User: The target is an anti-sigma factor antagonist from Rhodospirillales, and the binder is a nanobody.

Target sequence: MDYGIEVRDLEAVVSMRGRLTFNDHSKLRSLIGEMGENARKRQVLDLSALEFVDSAGIGMLLIAREEMERAAKQFVLRGAAGQVKRVLTVAQLAKIVPIED

Starting design: QVQLQESGGGLVQPGGSLRLSCAASGFTLSEYYMSWVRQAPGEGREWVSYISTKGSHTYYADSVKGRFTIARDNVKNTLYLLMDSLKSDDTAVYYCARVTGFWVGKDNTVKVDVWGQGTQVTVSS

Predicted complex (target, then binder):
Amino acid sequence: MDYGIEVRDLEAVVSMRGRLTFNDHSKLRSLIGEMGENARKRQVLDLSALEFVDSAGIGMLLIAREEMERAAKQFVLRGAAGQVKRVLTVAQLAKIVPIED
Amino acid sequence: QVQLQESGGGLVQPGGSLRLSCAASGFTLSEYYMSWVRQAPGEGREWVSYISTKGSHTYYADSVKGRFTIARDNVKNTLYLLMDSLKSDDTAVYYCARVTGFWVGKDNTVKVDVWGQGTQVTVSS
């Protein structure tokens, strides 16, 4: 998995590319730390370029949500498509993490 | 008047060390990711390193990993690049850059809104 961060005036947009699996836990921990560190209260995770997520990947997104809540930050998902959208739908992630677009 | 001013470049022998400094003015350094970017003669700009707003995350191009260290002093509003084990391939103009976006992965990239004027580093025997 590759990730990008763009710090905008009102939000930080975090983008993911490729596959989110257990092998990415180290990168995702770093990404969570960076979302907590930057000055924006709103953290948007853009999944539009993510091609695959498994159950370990879903668990990691839930950890990110929990860490942002602990930091008093808003955490939202955006742009999931294909397999990723299907997995998020089956896991009913919208009950836990706001999903936009 | 947002400005970045690099210093500390010079001529050094292979295997030598240098410390580059970048003084920021007109903005609060701690609000921004910062980067070093270099340009060798006749080549495009190559990303070298970047650092998170408080310094807890650092990233390096494969060509400099283990040899270069990026650091920041947010109290002094200053960015640093510590360069060890210098090689002739490190010869370039080094720019300090204020980052608005970046990617971590196979092709690390940075999006820059403010550039410094650059400082020349020459590695020659």

How does this design sit on the target?

Reply: It uses all three binding loops. In CDR3, binder Thr100, Phe102 and Val104 pair backbone to backbone with target strand residues Val7, Ile5 and Tyr3. In CDR2, binder Ser52, Thr53, Lys54 and Ser56 hydrogen-bond to Glu37 on a target helix. Binder Tyr33, in CDR1, and Tyr59 hydrogen-bond to Glu34 on that helix.

Numbering runs sequentially along each chain, without an antibody scheme. All structures here are computed models, and the binding outcomes are predictions from them, not measurements.

User: What does the binder swap Lys54→Phe do in the first trial?

Reply: Predicted affinity is about the same. Either residue rests against target Glu37 and bonds to it through the backbone, which needs no lysine side chain. The starting sequence remains the working design, the one each trial is built on and compared with.

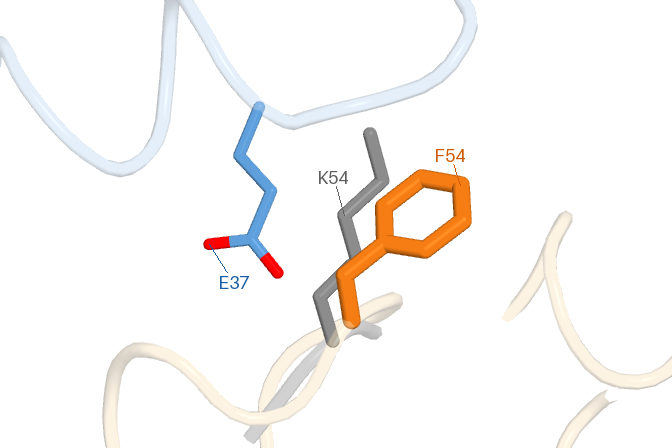
Lys54→Phe beside target Glu37, with the old side chain gray, the new one orange and the target's residues blue. The close-ups each come from a single predicted structure, whose polar contacts are dashed; some don't hold up in repeat predictions, and the text doesn't count them.

User: And Ser52→Tyr?

Reply: Computed binding goes down. Tyrosine reaches target Ser30 and Glu34 but gives up serine's hydrogen bond to target Glu37. Binder Thr53 and His57 also lose helix contacts, suggesting that the ring crowds its neighbors. Ser52 stays.

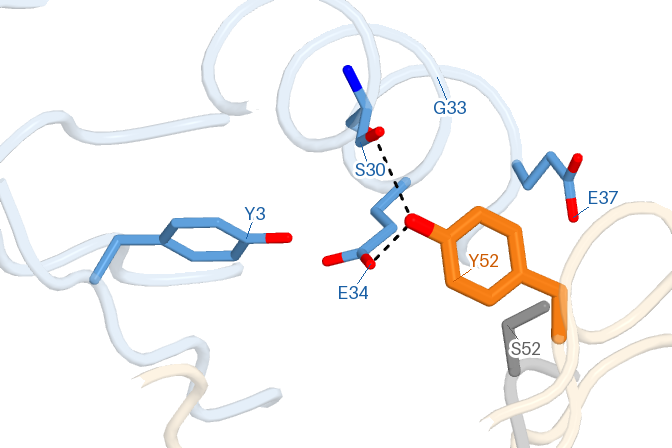
Ser52→Tyr with target Ser30, Glu34 and Glu37.

User: What about Thr53→Arg?

Reply: Predicted affinity is lower, so threonine stays. Arginine touches target Ala39 and bonds to the backbone of target Glu37, but threonine's hydroxyl bond to that glutamate is gone. A positive charge may also be unwelcome near the target loop carrying Arg40.

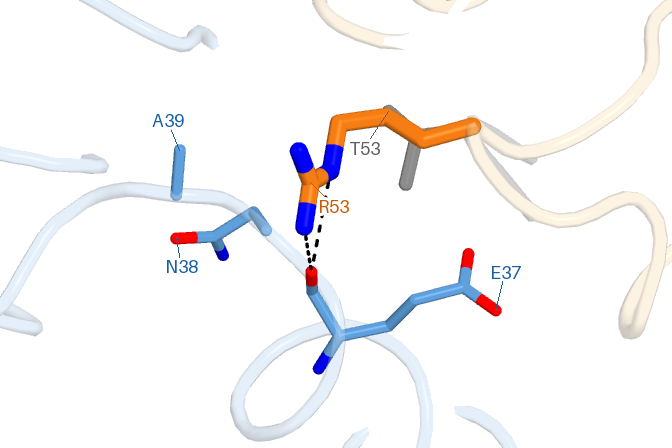
Thr53→Arg with target Glu37, Asn38 and Ala39.

User: How does Glu31→Ser fare?

Reply: Computed binding holds level. The binder's glutamate has no consistent partner, and serine only grazes target Ala39, so little is lost or gained. The swap is not kept.

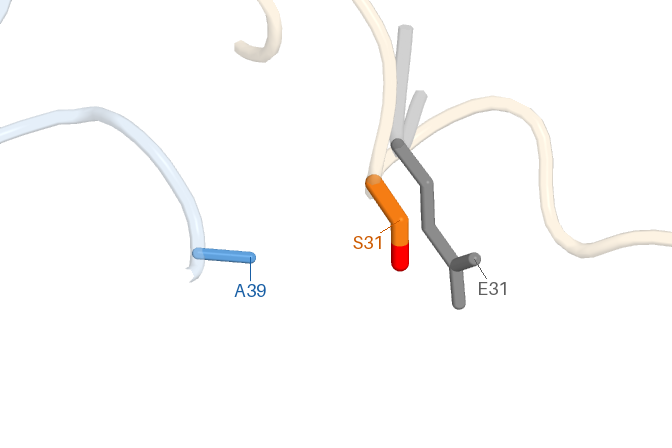
Glu31→Ser near target Ala39.

User: What happens with Lys54→Asp?

Reply: The design is predicted to bind worse. The backbone bond to target Glu37 survives, but aspartate puts a negative charge beside that glutamate. Since neutral phenylalanine is tolerated, repulsion is a likelier cause than the loss of lysine's charge. Lys54 stays.

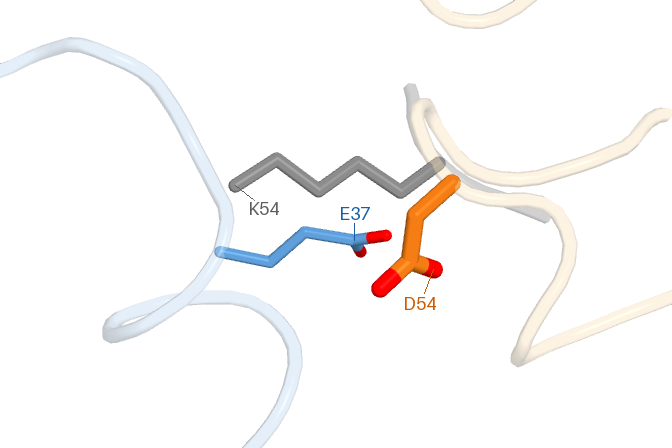
Lys54→Asp beside target Glu37.

User: What about Thr100→Val + Phe102→Ile + Lys111→Arg?

Reply: Predicted affinity increases, and all three swaps enter the working design. The backbone pairing with target Val7 and Ile5 persists, as does the salt bridge from binder position 111 to target Glu6. Isoleucine still lies against target Ile5 but lacks phenylalanine's contact with target Glu34, and binder Trp103 loses touch with target Ser15.

These contacts don't explain the gain. Isoleucine's branched side chain may suit a strand, but this trial cannot credit any one swap.

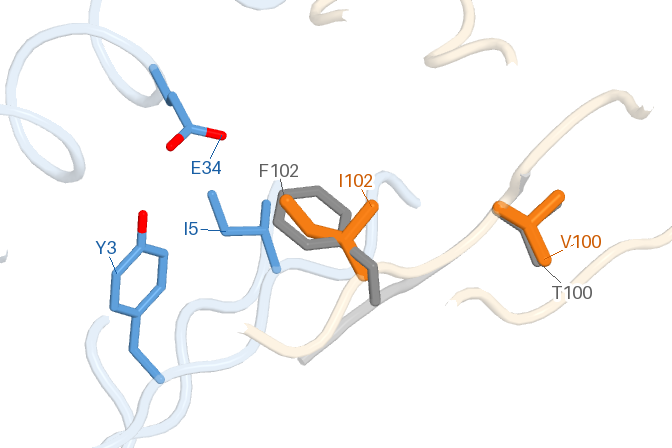
Phe102→Ile and Thr100→Val with target Tyr3, Ile5 and Glu34.

User: And Thr53→Lys?

Reply: Computed binding goes down sharply, and the swap is dropped. Threonine bonds through its backbone to target Glu37, whereas the lysine variant cannot be placed reliably, leaving its contacts unknown. Together with the arginine result, this suggests that a long, positive side chain fits poorly here.

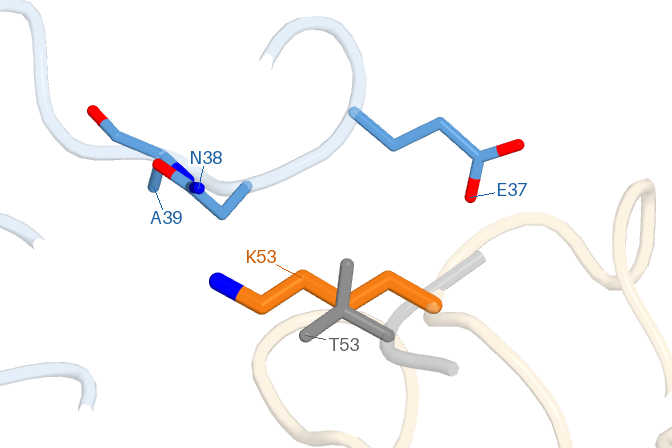
Thr53→Lys with target Glu37, Asn38 and Ala39.

User: What does the reversal Val100→Thr do?

Reply: Predicted affinity is essentially unchanged. Both residues pair with target Val7 through the backbone. The earlier gain therefore probably comes from binder Ile102, Arg111 or both. The working design keeps Val100.

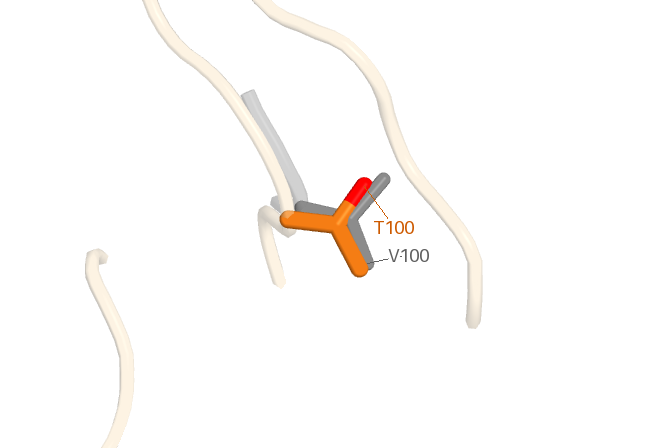
Val100→Thr, with no target residue near enough to draw.

User: How about Ile102→Arg?

Reply: Predicted affinity is far lower. Arginine keeps the backbone pairing and gains a salt bridge to target Glu34, but no longer nestles against target Ile5. That nonpolar contact seems to be worth more than the charge pair, perhaps because taking a charge out of water is costly. Ile102 stays.

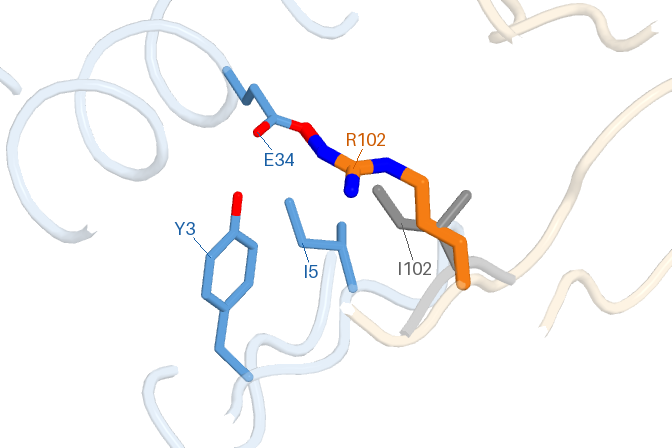
Ile102→Arg with target Tyr3, Ile5 and Glu34.

User: And Ser56→Thr?

Reply: Computed binding hardly moves. Threonine preserves the hydroxyl bond to target Glu37 and adds some contact with it, to no evident benefit. Ser56 is retained.

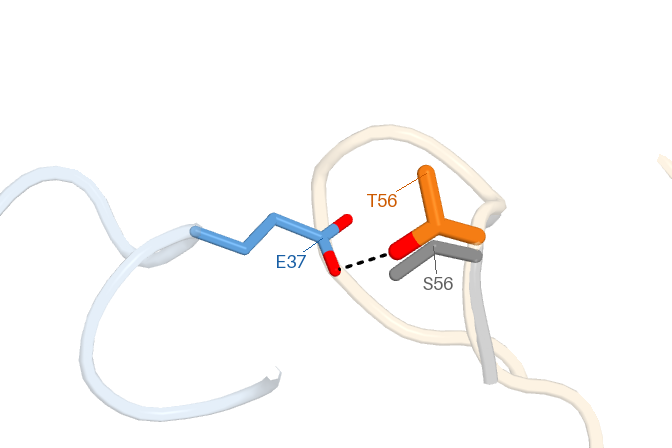
Ser56→Thr beside target Glu37.

User: What comes of Gly105→His?

Reply: This variant is predicted to bind much worse. Glycine only brushes target Asp2 and Lys27, while histidine presses against target Tyr3 and Lys27. Binder Trp103 meanwhile trades its contact with target Asp2 for one with Ser15. The loop may need glycine's small size or backbone freedom, and Gly105 stays.

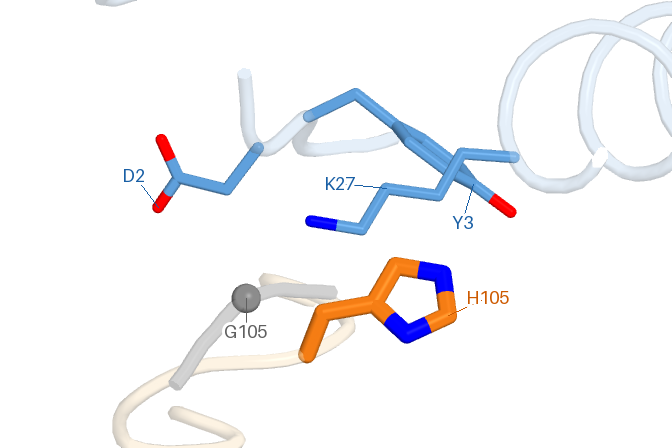
Gly105→His with target Asp2, Tyr3 and Lys27.

User: What about His57→Tyr?

Reply: Computed binding goes up, and Tyr57 joins the working design. Like histidine, it lies over target Gly33 and Glu34, though the hydrogen bond and packing with target Ser30 are lost in this model. A backbone bond to target Glu37 also shifts from binder Gly55 to Ser56. The larger ring may better cover the flat patch that glycine leaves on the helix, but the contacts don't settle this.

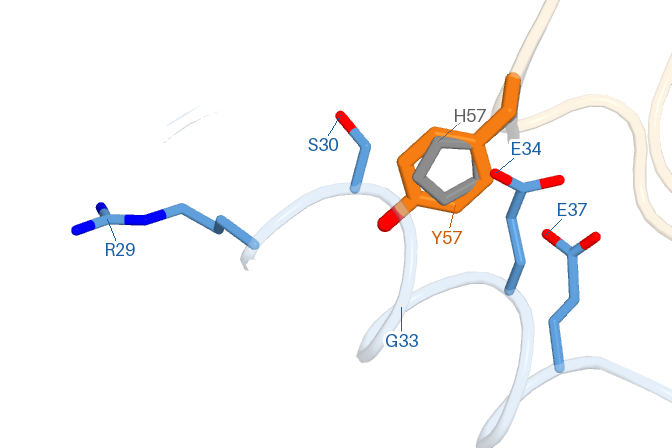
His57→Tyr with target Ser30, Gly33, Glu34 and Glu37.

User: How does Tyr33→Trp + Ser52→Arg + Tyr57→Lys fare?

Reply: Predicted affinity decreases steeply, and none of the swaps is kept. Tryptophan touches target Ile5, Val7 and Asn38 but loses the hydrogen bond to target Glu34. Arginine forms a salt bridge with target Glu37, while binder Thr53 and Lys54 lose their bonds to it. Lysine finds no lasting contact where the ring covered the helix. With so much disturbed, no single swap can be blamed.

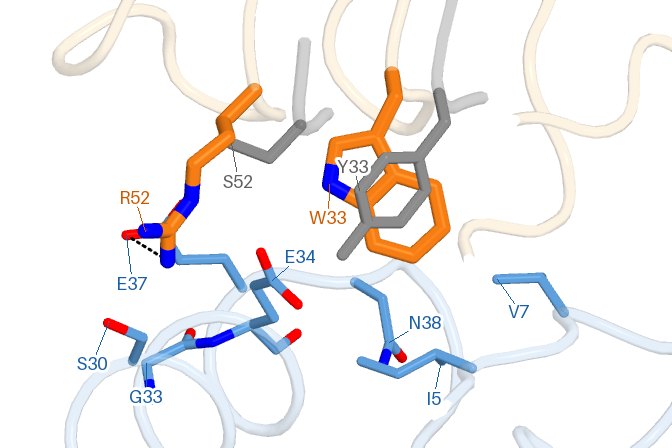
Ser52→Arg and Tyr33→Trp with target Ile5, Val7, Glu34 and Glu37.

User: And Tyr33→Lys alone?

Reply: Computed binding goes down a long way. A salt bridge replaces tyrosine's hydrogen bond to target Glu34, and binder Thr53 and Ser56 each lose a bond to target Glu37. The rigid ring may support the neighboring loop in a way a flexible chain cannot. Tyr33 stays.

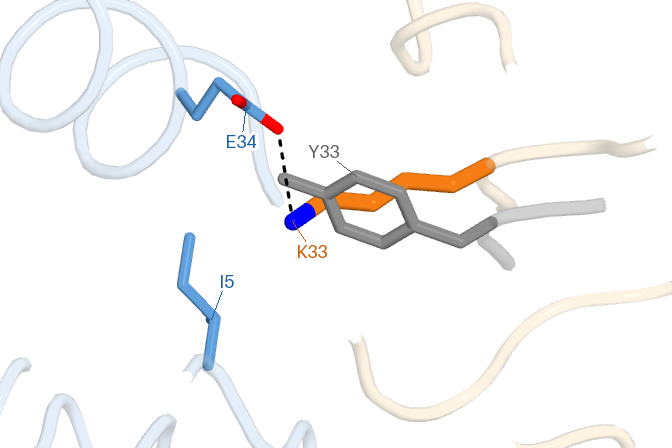
Tyr33→Lys with target Ile5 and Glu34.

User: What does Ser56→Ala do?

Reply: The design is predicted to bind about as well. The hydroxyl bond to target Glu37 disappears, but the backbone bond remains and binder Gly55 adds its own. The hydroxyl appears dispensable, though the working design keeps serine.

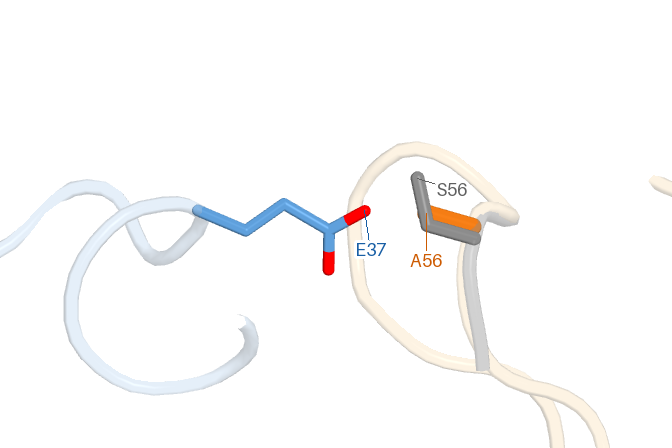
Ser56→Ala beside target Glu37.

User: And Lys54→Tyr?

Reply: Predicted affinity stays much the same, so Lys54 remains. Like phenylalanine, tyrosine keeps both the backbone bond and the packing with target Glu37, without bringing a negative charge near it.

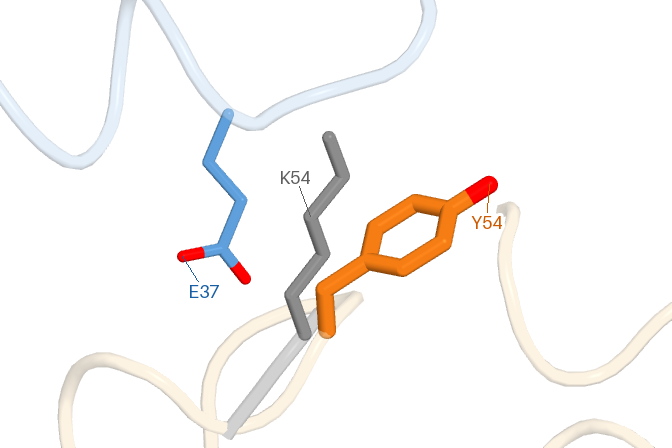
Lys54→Tyr beside target Glu37.

User: How about Tyr57→Asn?

Reply: Predicted affinity decreases. Asparagine hydrogen-bonds to target Glu34 and the backbone of target Ser30, but leaves target Gly33 uncovered. Histidine and tyrosine both cover it, so a ring seems more useful here than extra polar bonds. Tyr57 stays.

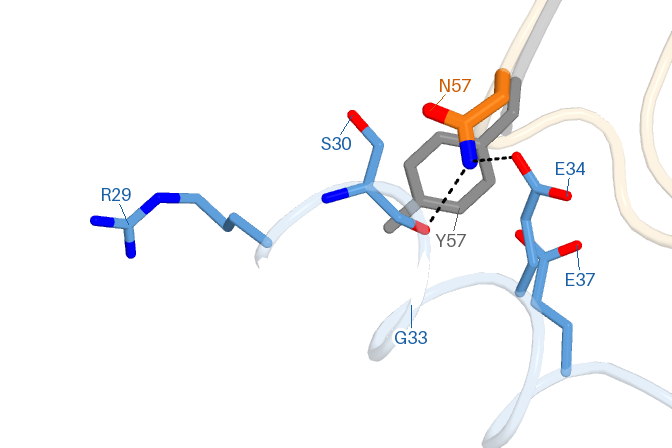
Tyr57→Asn with target Ser30, Gly33 and Glu34.

User: What happens with Tyr33→Arg?

Reply: It is predicted to bind far worse and is set aside. Arginine loses the bond to target Glu34 and merely skims target Ile5, Glu6 and Val7. Binder Tyr50 picks up that glutamate, while binder Ser56 loses its backbone bond to target Glu37. As with lysine, positive charge appears to be no substitute for the tyrosine ring.

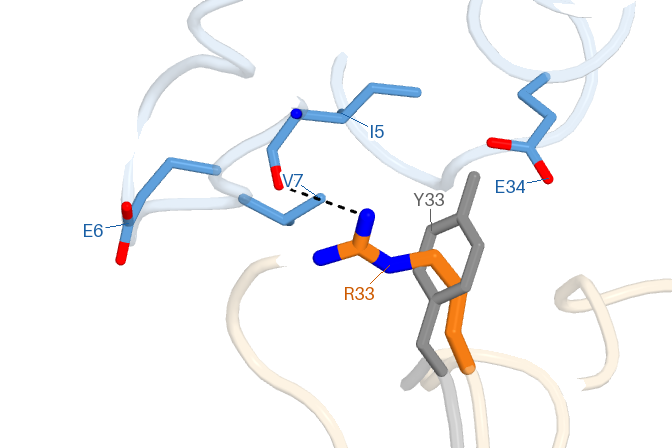
Tyr33→Arg with target Ile5, Glu6, Val7 and Glu34.

User: And Thr53→Glu?

Reply: Predicted affinity is higher, and the swap is kept. Glutamate gives up threonine's side-chain bonds to target Glu37 but retains the bond from its own backbone. It reaches into the adjoining target loop, resting against Asn38, bonding to the backbone of Ala39 and forming a salt bridge with Arg40. Binder Glu31 also gains a backbone bond to that arginine. Charge matching is a plausible explanation, and it fits the losses with arginine and lysine here.

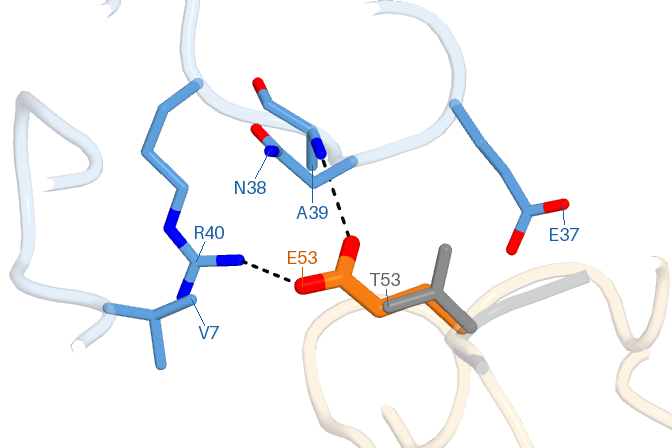
Thr53→Glu with target Glu37, Asn38, Ala39 and Arg40.

User: Where does that leave the design?

Reply: The best design overall carries Thr53→Glu + His57→Tyr + Thr100→Val + Phe102→Ile + Lys111→Arg. It is predicted to bind far better than the starting design, and its interface is modeled with confidence.

Final design: QVQLQESGGGLVQPGGSLRLSCAASGFTLSEYYMSWVRQAPGEGREWVSYISEKGSYTYYADSVKGRFTIARDNVKNTLYLLMDSLKSDDTAVYYCARVVGIWVGKDNTVRVDVWGQGTQVTVSS

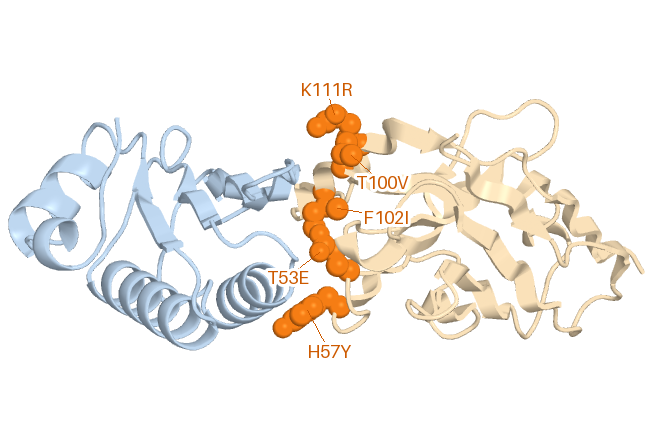
The whole final complex, with the target pale blue, the binder pale orange and the side chains that differ from the start as orange spheres.

User: What does this target want from a binder?

Reply: Along the target strand, the predictions favor backbone pairing from binder positions 100, 102 and 104, with Trp103 lying alongside. Position 100 accepts valine or threonine, while 102 prefers a nonpolar side chain against target Ile5. A positive residue at binder 111 pairs with target Glu6, though its contribution is never isolated.

Along the helix, they favor binder Tyr33 bonding to target Glu34 together with binder Tyr59, and a tyrosine at binder 57 covering target Gly33. CDR2 holds target Glu37 through its backbone and small Ser52, while a glutamate at binder 53 meets target Arg40. There is room for variation at binder 31 and 56, and at 54, which accepts lysine or an aromatic ring.

In the binder, the predictions disfavor positive charge at 33, 53 and 102, aspartate at 54, and bulk at 52 or 105. A new salt bridge to the target's acidic helix does not raise computed binding in these trials when it costs existing packing or hydrogen bonds.